# Nanobody design against a phage XkdN-like protein

The target is a phage XkdN-like protein, possibly a single domain of it. The site is a largely helical surface that mixes charged and nonpolar side chains, and the binder is a 121-residue nanobody.

Target sequence: MQEAFYKENAKAFRERECSIAPRFQRDGKEMLWKIRAISQAENAEIWKKSGEDPKRYESMVLAASVVFPDLKGADLQDSYGVMGAENLLEKMLTAGEFASLQEAVEAVNQ

Starting nanobody: QVQLVESGGGLVQAGGSLRLSCAASGFTVGKNSMYWYRQAPGKEREWVAAIIIPLNLTRYADSVKGRFTISRDNAKNTVYLQMNSLKPEDTAVYYCNVLLYSDEHRREDYWGQGTQVTVSA

Predicted structure:
Amino acid sequence: MQEAFYKENAKAFRERECSIAPRFQRDGKEMLWKIRAISQAENAEIWKKSGEDPKRYESMVLAASVVFPDLKGADLQDSYGVMGAENLLEKMLTAGEFASLQEAVEAVNQ
Amino acid sequence: QVQLVESGGGLVQAGGSLRLSCAASGFTVGKNSMYWYRQAPGKEREWVAAIIIPLNLTRYADSVKGRFTISRDNAKNTVYLQMNSLKPEDTAVYYCNVLLYSDEHRREDYWGQGTQVTVSA
């Protein structure tokens, strides 16, 4: 029974492909986003990197949760004229799309 | 219209407790990060506590850790700050705060009018 808690017997952290922003398409097909759960160790690291600024932390945790598209990609950031994955999200998404991302990240961490 | 109304402040002796409330309208408390700040006379406004989405992480300024607790009641659209073991240096006007979109690409701060907390020695 205790063996169920061993790392090798536990399922991996949740990842999900989600519709976040349908207007991003290739060949007429919506590009889905890939969202991952954040470990508590990662969460603590993000808090420290934010300078313990709660408003910076919020943007940074969202950005860290996105596996695809690659928000750290220099070409993608340059196309929106920003530096930083968290700044990219606020520039590239509508308010509604940003809210959809927030809900998806919340759900994957449940 | 976005509105934040703080209440529950008052005069209390050191070591005492108060519970502040922030009644919100024009947005949903449970879907937004919510913040408490305070401002003492002659000082800059400083962050005190937050509930931060999407993980609903609670965080506190070092000066209040272990003494203050932020919480919310989504059914009442209200945020609370439970303040225990109060000290004279906690004397300040306390403000509720939220960041909301004013357009597609900009978030703006919204503040209540504040509630006075005075802690006597």

All structures and effects on binding here are computational predictions, not measurements. Numbering runs sequentially along each chain rather than following an antibody scheme. Substitutions are always in the binder, and each variant is compared with the template, the best design so far.

## CDR2 and the flanking loops

The first variant makes L55S in CDR2, where leucine rests against target V61 and N109. The predicted effect is strongly negative, and no reliable pose emerges. Serine may be too small to preserve that packing.

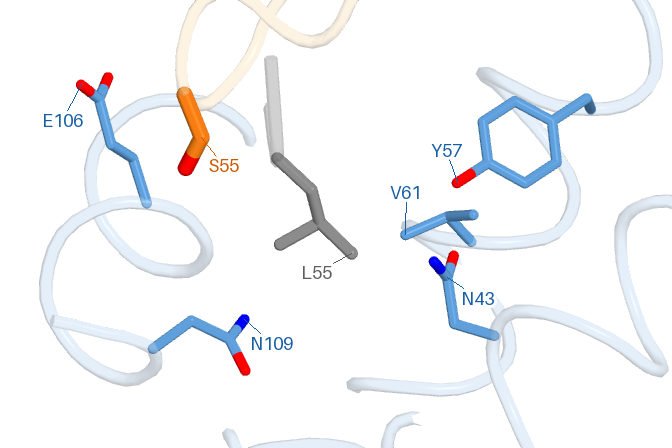
L55S beside target Y57, V61 and N109, with the old side chain gray, the new one orange and target residues blue. The close-ups each come from a single predicted structure, whose polar contacts are dashed; only those that persist from model to model count as bonds in the text.

Y35F in CDR1 comes with L99N and Y101M in CDR3. Y35 lies against target P54 and K55, L99 grazes target K55, and Y101 covers target A95 and F98. The predicted effect is neutral, so the template stands. F35 and M101 keep the old contacts, M101 adds target E90, and N99 settles against target K55. Preserved packing may explain the tolerance.

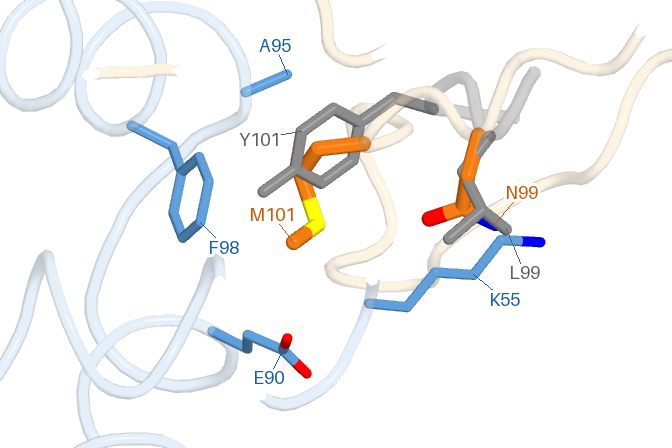
Y101M and L99N with target K55, E90, A95 and F98.

A50R and N56Y enlarge two CDR2 residues: A50 sits against target P54, while N56 only brushes target E106. The pair has a strongly negative predicted effect and cannot be placed with confidence. Arginine may crowd the space alanine occupied, though neither substitution is tested alone.

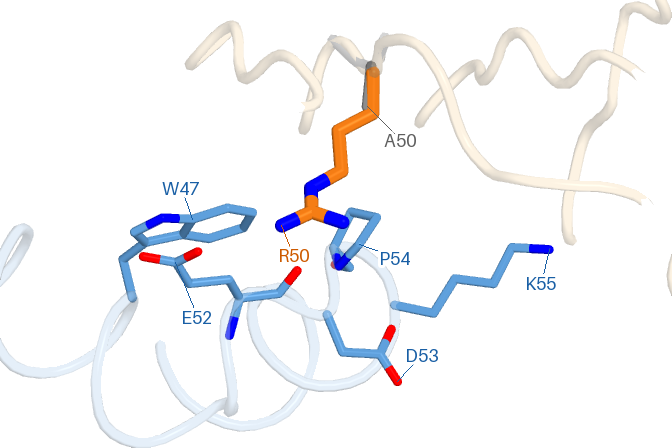
A50R near target W47, P54 and K55, with the variant laid onto the template's pose.

Next come I53T in CDR2 and H105I in CDR3. I53 lightly touches target E58, V61 and Q102, and H105 is similarly peripheral to target E90, K91 and L93. Here too the predicted effect is strongly negative, with no dependable pose. Such faint contacts do not explain the loss.

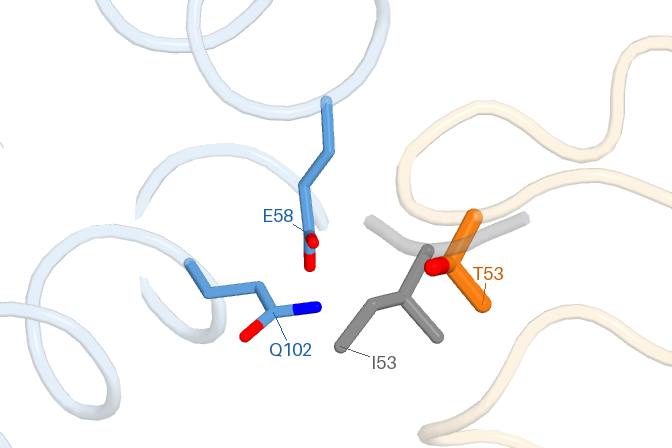
I53T with target E58 and Q102.

N56H alone replaces the asparagine that skims target E106. Its predicted effect is positive, and it becomes the template. Histidine both lies against target E106 and hydrogen-bonds to it, so a larger polar side chain seems to turn a marginal contact into a useful one.

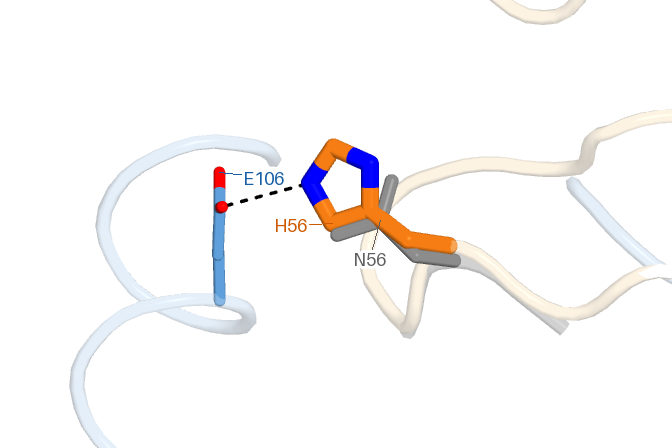
N56H with target E106.

L55T changes a leucine that now leans on target N109. The effect is predicted to be negative. Threonine makes only glancing contact with target N43, Y57 and V61, and in this version of the loop it apparently cannot replace leucine's reach.

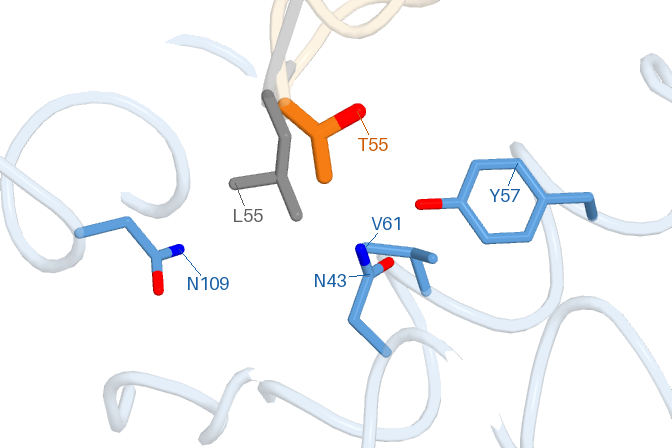
L55T with target N43, Y57, V61 and N109.

## The surface around target K55 and E58

Y35F, L99T and R107L are combined. In this template Y35 hydrogen-bonds to target E58 besides contacting target P54 and K55. L99 rests on target K55, and CDR3's R107 forms salt bridges with target E58 and E90. The predicted effect is negative. T99 gains a hydrogen bond to target K55, but F35 lacks the hydroxyl for E58 and L107 has no lasting contact. Removing partners of the target glutamates probably outweighs the gain.

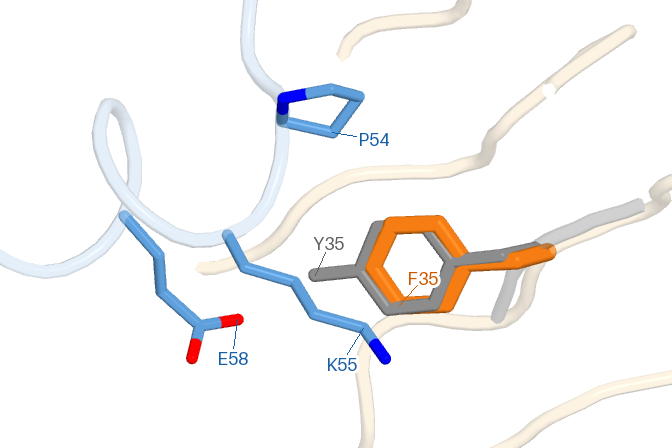
Y35F with target P54, K55 and E58.

L55Q replaces the leucine against target N109, while E104M changes a CDR3 residue with no steady partner. Together they have a negative predicted effect. Q55 lies against target V61 instead, and M104 merely skims target L93, T94 and A95, which seems poor compensation for the leucine.

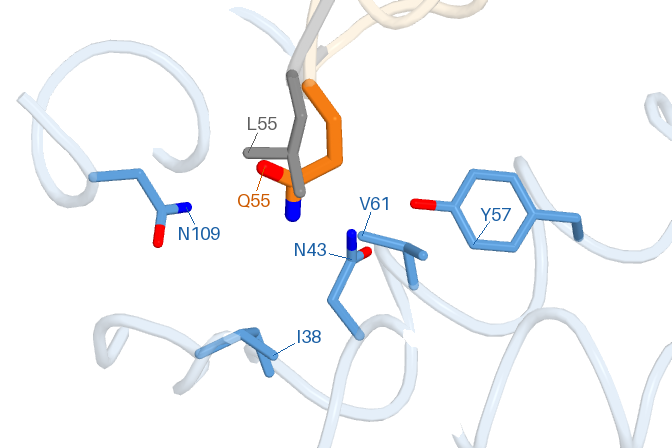
L55Q with target N43, Y57, V61 and N109.

Y35R is paired with P54V. The tyrosine contacts target P54, K55 and E58, and the CDR2 proline nestles among target V61, L62, V105 and E106. The prediction is a negative effect. R35 forms a salt bridge with target E58, but R107 loses its own, and binder N97 loses its hydrogen bond to target K55. V54 meets target E58, V61 and L62 but misses V105 and E106. Competition for the glutamate and reduced packing are both plausible causes.

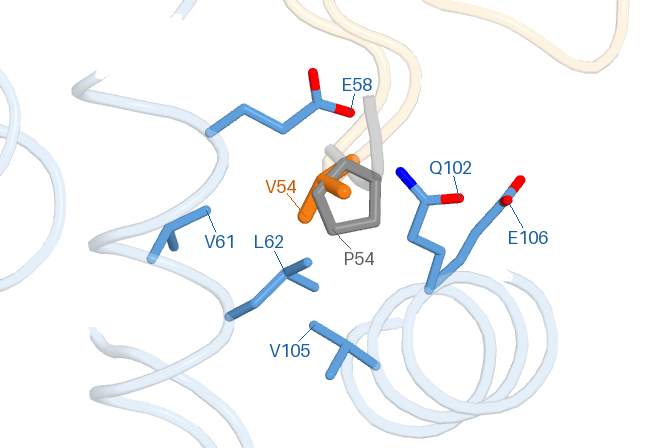
P54V with target E58, V61, L62, V105 and E106.

N97M removes the CDR3 amide that hydrogen-bonds to target K55. On its own, this has a negative predicted effect. Methionine hardly reaches the lysine, and framework Y37 also loses contact with it. The lysine's charged tip likely needs an oxygen acceptor here.

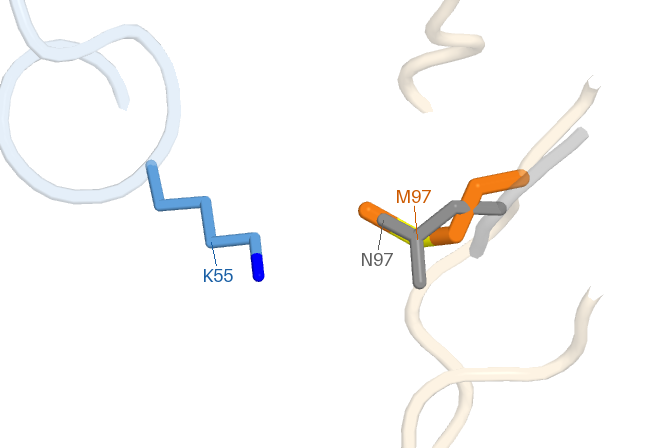
N97M with target K55.

I52V shortens a CDR2 residue that spans target P54, Y57 and E58, and D109Y replaces CDR3's salt-bridge partner for target K55. The predicted effect is negative. V52 retains only target Y57, and Y109 just grazes target K55. Binder Y35 and Y37 lose that lysine too, and Y35 its bond to target E58, suggesting that these contacts support one another.

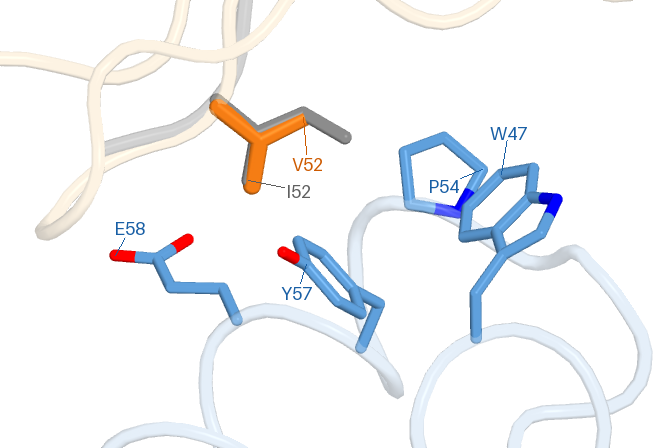
I52V with target P54, Y57 and E58.

## The CDR2 tip, target V61 and E106

I53R, P54L and L57V all fall in CDR2. I53 brushes target E58 and Q102, P54 contacts target V61, L62, V105 and E106, and L57 rests on target Y57. This set has a positive predicted effect and is carried forward. R53 forms a salt bridge with target E106, L54 covers target E58, V61, L62 and V105, and V57 keeps target Y57. Binder R59 gains hydrogen bonds to target N43 and Y57, although H56 loses its bond to target E106 and R107 its bridge to target E58. Charge pairing beside nonpolar packing plausibly helps, but no single substitution can be credited.

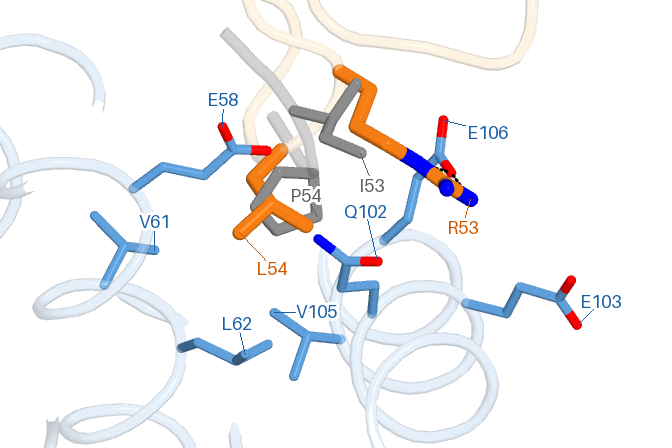
P54L and I53R with target E58, V61, L62, V105 and E106.

Y35N and L55F follow. Y35 still engages target P54, K55 and E58, and L55 now contacts target I38, N43, V61 and N109. Their predicted effect is negative. N35 makes only faint contact, F55 keeps just target V61 and N109, and neighbouring L54 loses target V105. Either the missing tyrosine or a bulky ring displacing CDR2 could be responsible.

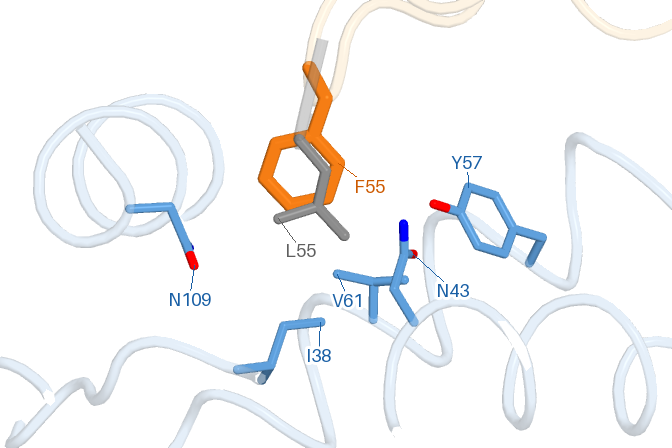
L55F with target I38, N43, Y57, V61 and N109.

L55T returns, replacing that same leucine, alongside R106G at a CDR3 position without steady target contact. This time the predicted effect is positive, giving a new template. T55 sits against target N43 and V61 and hydrogen-bonds to target Y57. The L54 backbone bonds to target N109, and H56 to the backbone of target E106, while G106 stays out of contact. The remodelled CDR2 may now suit threonine, though the glycine could also contribute.

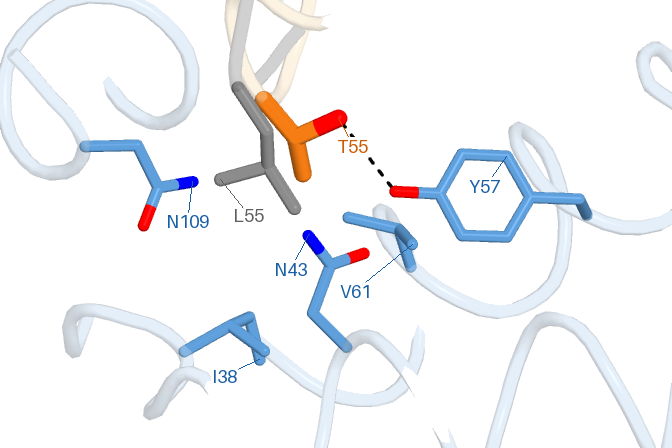
L55T with target I38, N43, Y57, V61 and N109.

## Charge pairs and the CDR3 edge

R53K, V57I and D109E are all conservative. R53 touches target Q102 and pairs with target E106, V57 grazes target N43 and Y57, and D109 pairs with target K55. The predicted effect is negligible, and the template is retained. K53 and E109 preserve the salt bridges and I57 remains peripheral, suggesting that charge matters more than exact shape in these pairs.

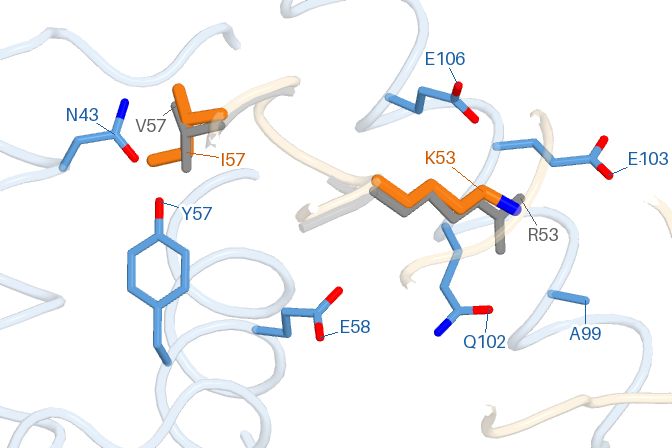
R53K and V57I with target N43, Y57, Q102 and E106.

H105I is combined with R107K. H105 has no stable target contact, and R107 forms a salt bridge with target E90. A positive effect is predicted, and both are kept. K107 maintains the bridge, I105 has no steady partner, and binder Y101 gains target A99. The contacts say little about why this helps, but H105I, earlier paired with I53T, is evidently acceptable in this setting.

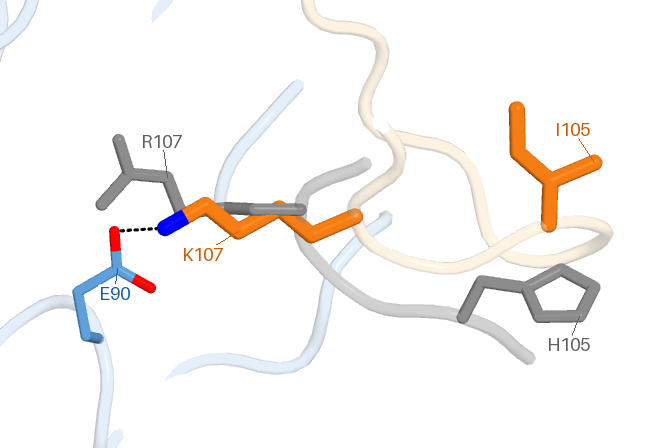
R107K and H105I near target E90, with the earlier binder laid onto the variant's pose.

R53W and Y101F replace the arginine that contacts target Q102 and pairs with E106, and the tyrosine that hydrogen-bonds to target E90 while covering F98, A99 and Q102. The predicted effect is negative. W53 lies across target Q102, E103 and E106, and F101 shifts to target E90, T94, A95 and F98. Both still pack, so the lost salt bridge and hydroxyl are the likely costs.

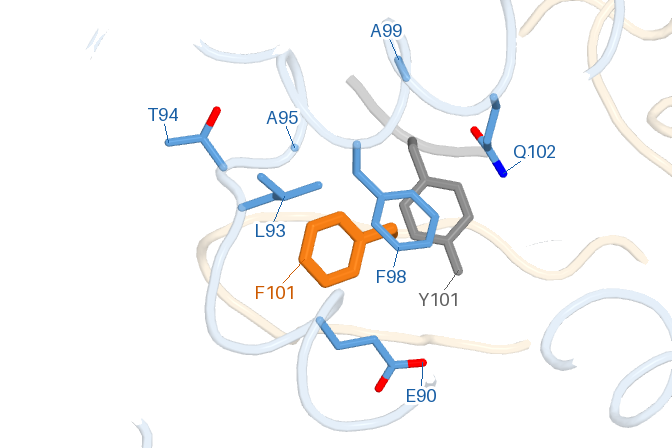
Y101F with target E90, T94, A95, F98, A99 and Q102.

## What the target wants

The best design carries I53R, P54L, L55T, N56H, L57V, H105I, R106G and R107K. It is predicted to bind far better than the starting nanobody, with a confidently modelled interface.

Final nanobody: QVQLVESGGGLVQAGGSLRLSCAASGFTVGKNSMYWYRQAPGKEREWVAAIIRLTHVTRYADSVKGRFTISRDNAKNTVYLQMNSLKPEDTAVYYCNVLLYSDEIGKEDYWGQGTQVTVSA

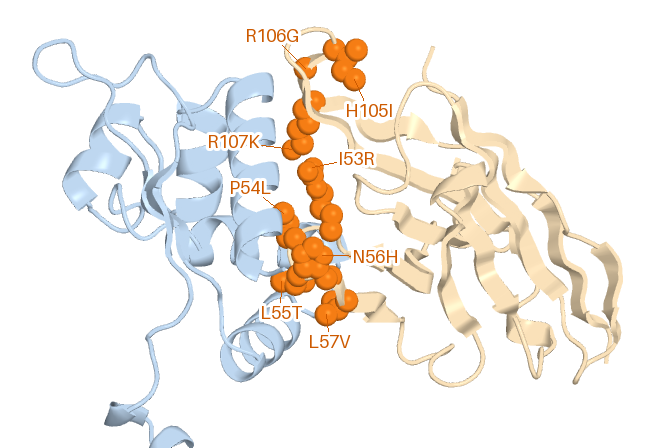
The final complex, target in pale blue and binder in pale orange, with side chains that differ from the start as orange spheres.

The predictions favor nonpolar packing bordered by matched polar partners. In CDR2, L54 covers target V61, L62 and V105, and I52 meets target Y57 and E58. Target E106 suits a positive charge at binder position 53 and histidine at 56. Position 55 depends on context: leucine is preferred in the original loop, while threonine works in the remodelled one alongside G106.

Target K55 favors oxygen-bearing partners, N97 and an acid at binder position 109. Target E58 takes hydrogen bonds from binder S33 and Y35. Target E90 suits a positive charge at binder position 107 and the hydroxyl of Y101, whose ring covers target F98 and A99.

The predictions argue against trading these polar partners for nonpolar bulk, and against serine at binder position 55. A50R with N56Y and I53T with H105I are also best avoided, although the blame within each pair is unresolved.